A tryptophan on one of the target's helices, flanked in sequence by a glutamate and an arginine, offered a broad aromatic surface between two opposite charges. The target was a putative pre-16S rRNA nuclease from Pseudomonadota, possibly one domain of it, and the design was a 94-residue minibinder. All structures and changes in binding described here were computed, and none was checked by measurement.

Target sequence: MPDNDQATPRTLLAFDFGLRRVGVAVGFPQTGTATPLQTIAWQSYDELWSRIAPLIQEWRPQRLLVGMPNLHSGEKHDLEKPIRRFAAQLEKRFDIATEFVDESYSSRDAEARLREIRRSGRKKKIDKTEIDRLAAALLIEQWMESRPPVSG

Starting binder: MRRYIIQMILEERGRTYPSVLVVDEDEDGNVKKVRAFAKGKLPSPLTTEDFLTELAEKILKLLKERKEDKMKATLRVGGREVTVNVLQVQPFRR

Here is the predicted structure of the unmutated complex.
Amino acid sequence: MPDNDQATPRTLLAFDFGLRRVGVAVGFPQTGTATPLQTIAWQSYDELWSRIAPLIQEWRPQRLLVGMPNLHSGEKHDLEKPIRRFAAQLEKRFDIATEFVDESYSSRDAEARLREIRRSGRKKKIDKTEIDRLAAALLIEQWMESRPPVSG
Amino acid sequence: MRRYIIQMILEERGRTYPSVLVVDEDEDGNVKKVRAFAKGKLPSPLTTEDFLTELAEKILKLLKERKEDKMKATLRVGGREVTVNVLQVQPFRR
Repeated sequence: MPDNDQATPRTLLAFDFGLRRVGVAVGFPQTGTATPLQTIAWQSYDELWSRIAPLIQEWRPQRLLVGMPNLHSGEKHDLEKPIRRFAAQLEKRFDIATEFVDESYSSRDAEARLREIRRSGRKKKIDKTEIDRLAAALLIEQWMESRPPVSG
Repeated sequence: MRRYIIQMILEERGRTYPSVLVVDEDEDGNVKKVRAFAKGKLPSPLTTEDFLTELAEKILKLLKERKEDKMKATLRVGGREVTVNVLQVQPFRR
């Protein structure tokens, strides 16, 4: 059964998981908005959970999204097992429904969007942490595009 | 400190902007911080701290007076006429 029959969540958090950094964004499906929040640099899972817990408390999301590379293609990816473990722990620790979103496009689009935003006034290297959190926001946009629009 | 998340459609000069205001209010009811997120870009006058603070103050005042979490109102903010269609307000305690 597809998960589309659940009520549309009011607030989402999305995670672009990596072994050194996790990009985080918040989304509000009723207005169609998605916004990068922060990038968590981490070295241990205990540290990671301690950094995520305040975000859950602050935003009180009804749904969590986790990017999964190659979700459609089926191609093997080194991060598949860590991502599945991360998502399982999110759901277990916070008791919030957690979904995967295809991550194949989001990093490239994030980089392109950041270059467009920054060309207006400043020439410097694109910060990888900015890419991470914008990629998380793009996961939310993809999730919203795959569902019926919320009437308003 | 209290936080309000206000999901709304902002209308100004015939254009609409689905938007979210995140408003931090102290225990005395003073707005201390406002962040705005929009689908697309808000025009520059609508993103200034002074404009957003006044907007948040007026929205919260009306919501509290009406005891509602939805409303449609036309407001004067920073010398501009804006219409807000508040779709949802989520009050949190911090």

In the starting model, the binder's Ile5, Val22, Arg35 and Phe92 lay against that tryptophan, Trp59. Its Arg3 and Arg35 formed salt bridges with target Glu58, while its Ile5, Gln7 and Val20 met target Phe28. Each mutant carried substitutions in the binder and was compared with the baseline, the best design up to that point.

Binding to the target after Arg35→His + Lys39→Glu was predicted to be greatly reduced. On the third strand, Arg35 had paired with target Glu58 and leaned on Trp59, whereas loop residue Lys39 only grazed target Thr31, Gly32 and Thr33. The mutant could not be placed reliably. A shorter, mostly neutral histidine would replace the salt bridge poorly, although the charge reversal may also have mattered.

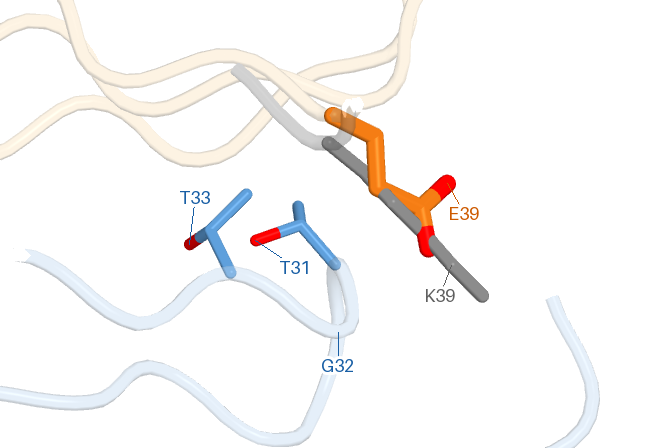
Lys39→Glu overlaid on the baseline pose near target Thr31, Gly32 and Thr33, with the old side chain gray, the new one orange and target residues blue. Throughout, dashed lines are the polar contacts of just the one model drawn; a bond that most other predictions lack is treated as absent in the text.

With Val20→Ile + Lys39→Met, predicted binding deteriorated against the baseline. On the second strand, Ile20 kept valine's contact with target Phe28 and added Thr35 and Trp59, while Met39 reached target Pro36 and Leu134. The binder shifted, however, separating its Ile5 from target Phe28 and its Pro18 from target Thr31. The new hydrophobic contacts apparently did not repay the displacement.

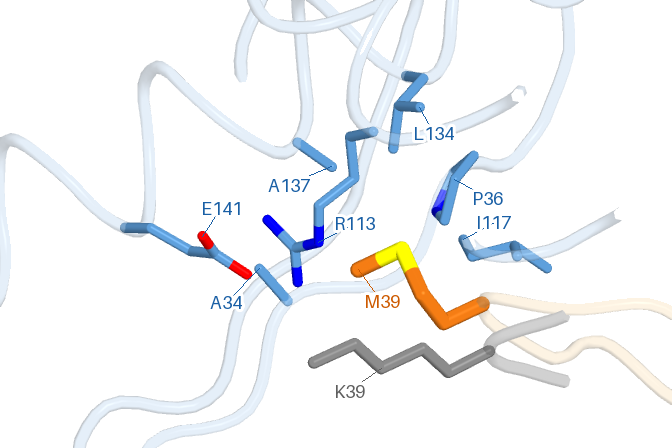
Lys39→Met near target Pro36 and Leu134, with the old binder overlaid on the new pose.

The Met8→Leu + Phe92→Arg mutant was expected to be less able to bind. Met8 had scarcely reached target Thr31, but Phe92, on the fifth strand, had rested against target Trp59 and Arg60. No dependable pose emerged, perhaps because a positive charge had replaced a nonpolar ring beside the target's own arginine.

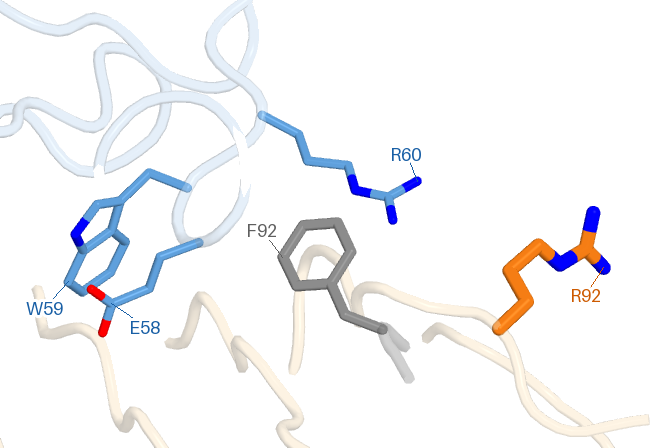
Phe92→Arg overlaid on the baseline pose beside target Glu58, Trp59 and Arg60.

Binding after Leu87→Thr + Phe92→Lys was predicted to fall sharply, and the model did not settle on a convincing complex. Lysine again exchanged the ring for a charge, while threonine shortened the side chain that had lain against target Gln30. Either could have contributed.

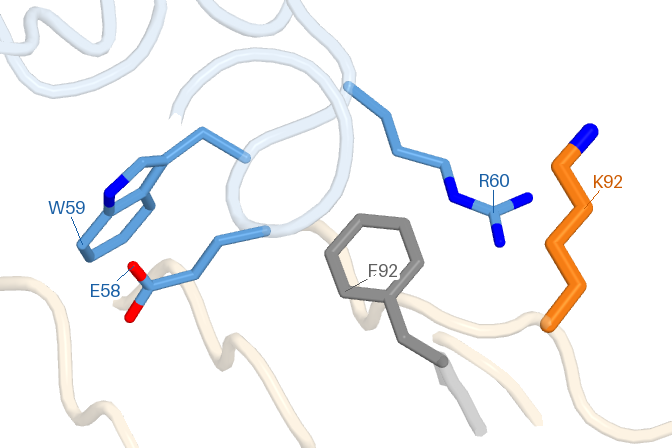
Phe92→Lys overlaid on the baseline pose beside target Glu58, Trp59 and Arg60.

With Arg2→Met + Pro18→Ala, computed binding improved, and this mutant became the baseline. Position 2 made no lasting contact in either form, and Ala18 touched target Thr31 as proline had. Elsewhere, the binder's Arg3 and Gln7 gained hydrogen bonds to the backbone of target Glu58 and Gln30, respectively, although its Ile5 left Trp59. Removing proline restores a backbone amide and may have relaxed the second strand, but the substitutions were not tested separately.

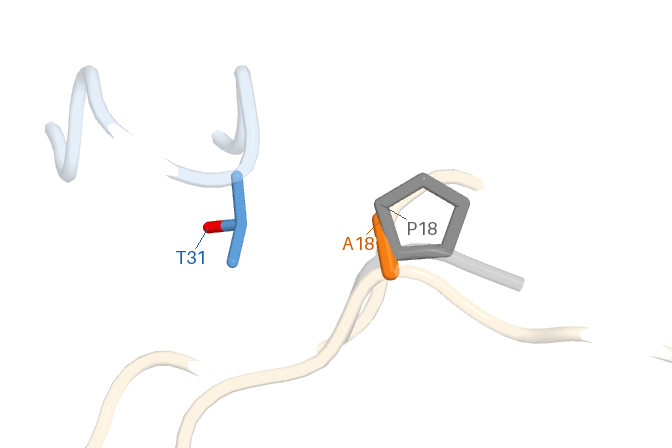
Pro18→Ala beside target Thr31.

The Phe92→His mutant was predicted to be far less able to bind. Phenylalanine had by then spanned target Glu58, Trp59 and Arg60, and with histidine no reliable pose was found. This lone substitution showed that a smaller, polar ring was insufficient in the model, suggesting a need for a broad nonpolar face.

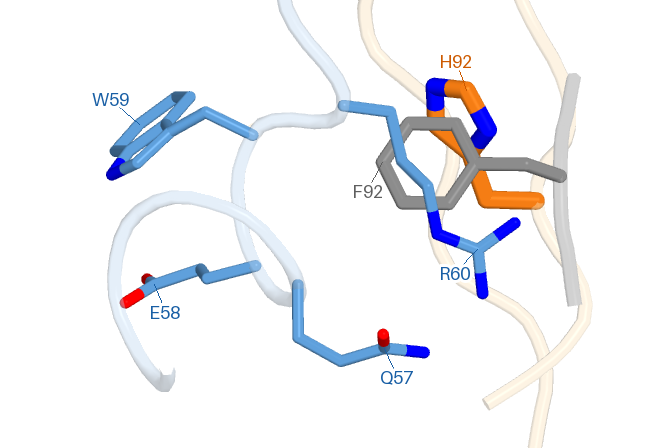
Phe92→His beside target Gln57, Glu58, Trp59 and Arg60.

Binding after Ser19→Val was predicted to improve, and the valine was carried forward. Both residues only brushed target Thr31, so the contacts did not explain the gain. Valine favors β-structure and may have steadied the second strand between two interface residues.

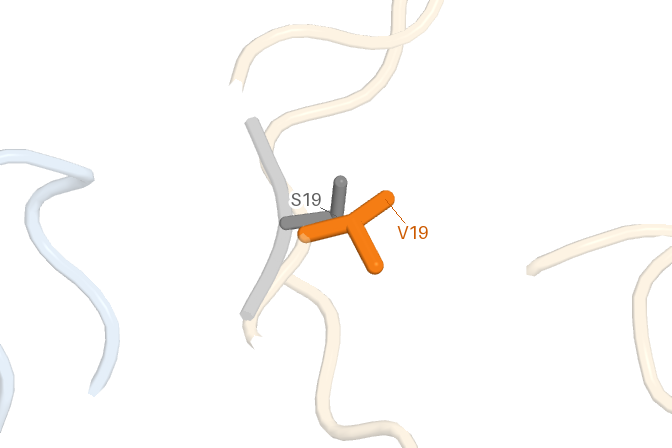
Ser19→Val, with no target residue close enough to be drawn.

With Thr47→Gln + Ile59→Val, modelled binding rose above the baseline, and both substitutions were kept. These binder positions, in a loop and the first helix, had no persistent contact with the target before or after, leaving the gain unexplained.

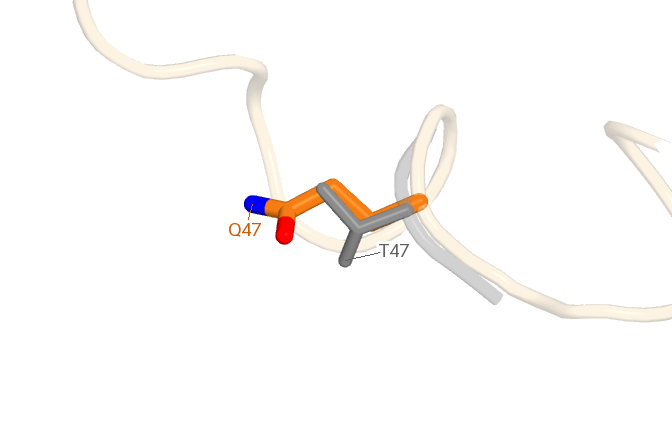
Thr47→Gln, with no target residue close enough to be drawn.

The Val20→Thr + Phe92→Asn mutant was expected to bind much less well. Thr20 stayed against target Phe28 and replaced valine's packing against Thr31 and Thr33 with hydrogen bonds. Asn92 retained only target Arg60, giving up Glu58 and Trp59, and the binder's Phe37 also left Trp59. The new polar bonds seemingly could not offset the uncovering of the tryptophan.

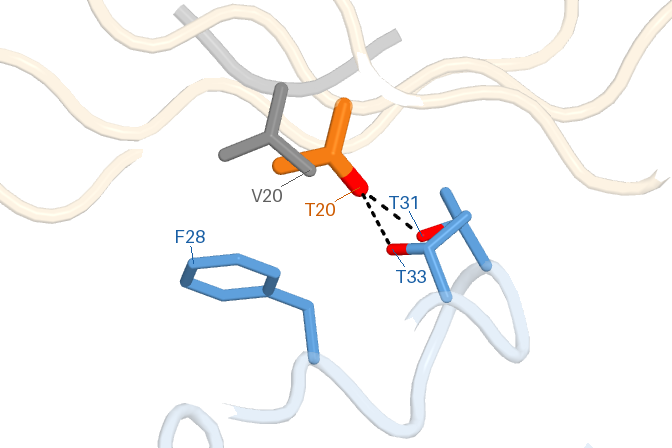
Val20→Thr among target Phe28, Thr31 and Thr33.

Binding after Val19→Ser + Gln47→Thr + Gln90→Glu was predicted to be greatly reduced. The first two substitutions reversed earlier changes without altering their own contacts. On the fifth strand, Glu90 stayed against target Arg10 but exchanged glutamine's hydrogen bonds to target Thr11 and the Arg60 backbone for one to Gln62. Glutamate lacks the amide's hydrogen-bond donor, which could explain that exchange, though the reversions may have shared in the decline.

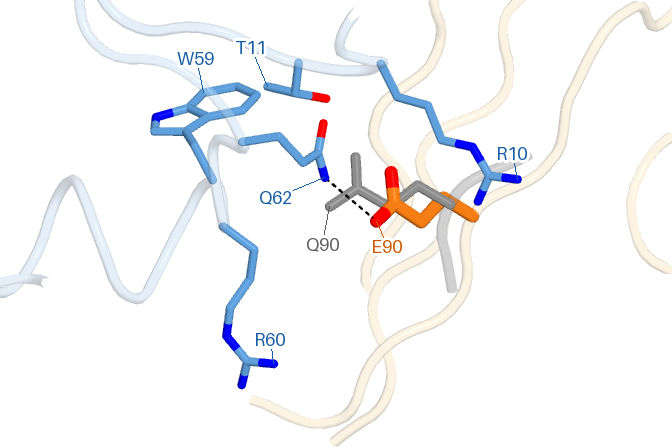
Gln90→Glu among target Arg10, Thr11, Trp59, Arg60 and Gln62.

With Arg3→Gln + Val20→Leu, predicted binding deteriorated severely, and no trustworthy pose remained. On the first strand, Arg3 had held target Glu58 by both side chain and backbone, and neutral glutamine cannot form the salt bridge. Leucine may also have been too long for valine's place against target Phe28, Thr31 and Thr33.

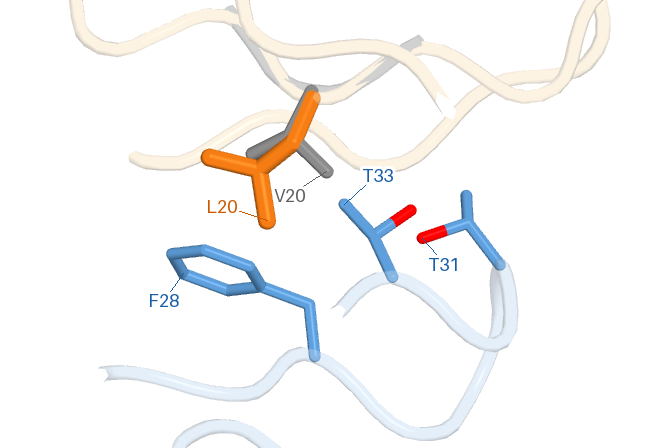
Val20→Leu overlaid on the baseline pose among target Phe28, Thr31 and Thr33.

The Ile5→Tyr + Gln7→Asn + Arg35→Val mutant was computed to be far less able to bind. The pose shifted, and the bulkier Tyr5 kept target Trp59 but left Phe28 for Thr35 and Leu37. Gln7 had hydrogen-bonded to the backbone of target Arg10, Gln30 and Thr31, whereas the shorter Asn7 bonded to Thr33 instead. Val35 made no stable contact and the binder's Arg3 also let go, so target Glu58 lost both salt bridges.

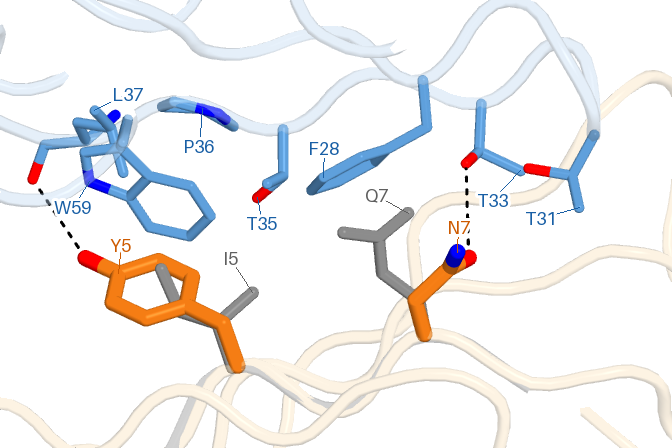
Ile5→Tyr and Gln7→Asn near target Phe28, Thr33, Thr35, Leu37 and Trp59, with the old binder overlaid on the new pose.

Binding after Arg3→His + Gln7→Leu was predicted to drop steeply, with no credible placement on the target. Histidine lacks the reach and dependable charge that had suited target Glu58, and leucine's side chain cannot hydrogen-bond to the target loop around Gln30. Two polar anchors were thus probably lost together.

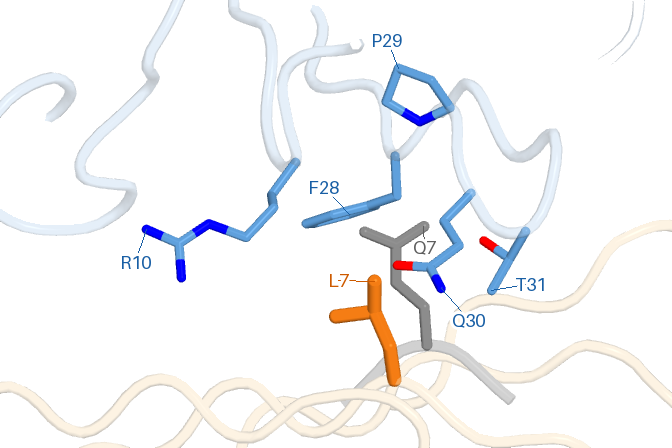
Gln7→Leu beside target Arg10, Phe28, Pro29, Gln30 and Thr31.

With Leu87→Gln + Gln88→Asp, computed binding fell below the baseline. Asp88 kept its contacts with target Arg10 and Gln30 and added a salt bridge to the arginine. Gln87, however, hardly reached Gln30, against which leucine had packed, and the binder's Gln7 lost a hydrogen bond to that same residue. Looser contact with this loop may have outweighed the new charge pair.

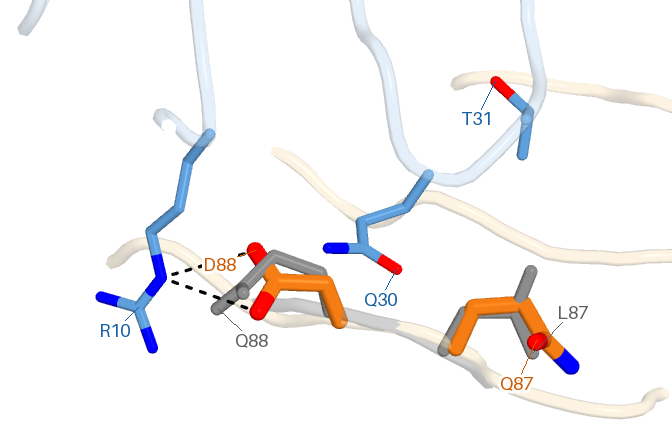
Leu87→Gln and Gln88→Asp near target Arg10, Gln30 and Thr31.

The Thr16→Glu + Gln88→Glu + Pro91→Arg mutant was predicted to be better able to bind, and it became the baseline. Glu88 preserved glutamine's length and its contacts with target Arg10 and Gln30 while adding a salt bridge to Arg10, this time with the binder's Leu87 intact. That was a plausible source of the gain, but indirect effects from positions 16 and 91, neither in steady contact with the target, could not be excluded.

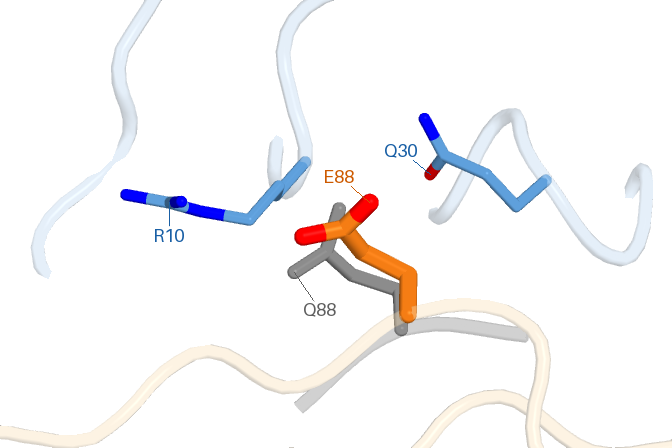
Gln88→Glu beside target Arg10 and Gln30.

Binding after Arg3→Gln + Gln7→Asn + Arg35→Leu was predicted to be much weaker, and the complex could not be modelled with confidence. Both of the binder's charged partners for target Glu58 were gone, and asparagine was probably too short to reproduce glutamine's bonds to the target backbone.

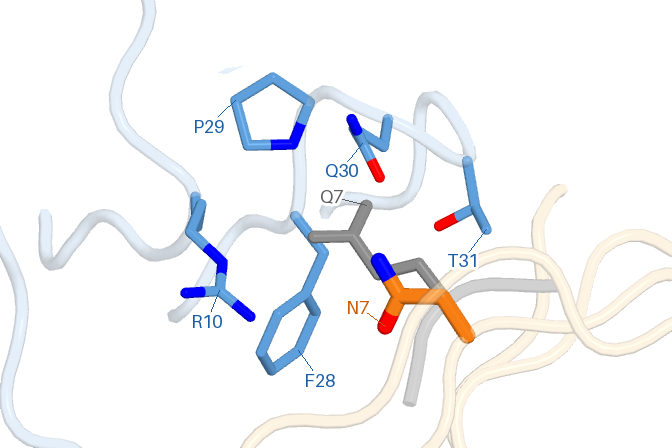
Gln7→Asn beside target Arg10, Phe28, Pro29, Gln30 and Thr31.

The best design overall therefore carried Arg2→Met + Thr16→Glu + Pro18→Ala + Ser19→Val + Thr47→Gln + Ile59→Val + Gln88→Glu + Pro91→Arg. Its interface was modelled with confidence, and it was predicted to bind far better than the starting design.

Final binder: MMRYIIQMILEERGREYAVVLVVDEDEDGNVKKVRAFAKGKLPSPLQTEDFLTELAEKVLKLLKERKEDKMKATLRVGGREVTVNVLEVQRFRR

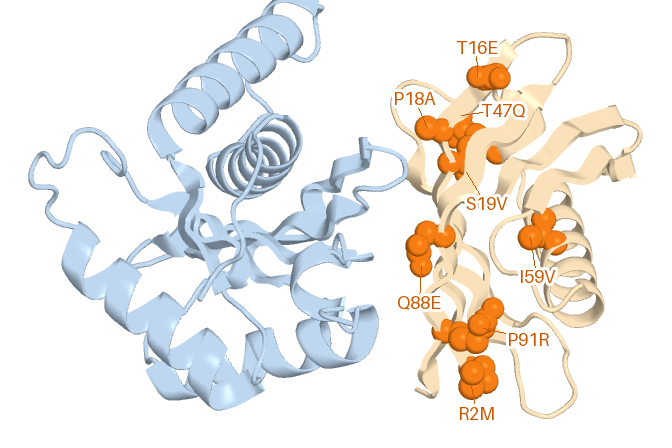
The final complex, with the target pale blue, the binder pale orange and side chains differing from the start shown as orange spheres.

Taken together, the predictions favored a binder that covered target Phe28 and Trp59 with nonpolar side chains: isoleucine at 5, compact valines at 20 and 22, and phenylalanines at 37 and 92. Around this patch they favored arginines at binder positions 3 and 35 for target Glu58, glutamines at 7 and 90 for hydrogen bonds to the target backbone, leucine at 87 against target Gln30, and glutamate at 88 opposite target Arg10. Alanine at 18 and valine at 19 suited the second strand. They disfavored polar or charged replacements for the binder's Phe92, and mutants that removed either arginine, altered either glutamine or Leu87, or enlarged positions 5 or 20. Of these cautions, only the one at position 92 was supported by a substitution tested alone.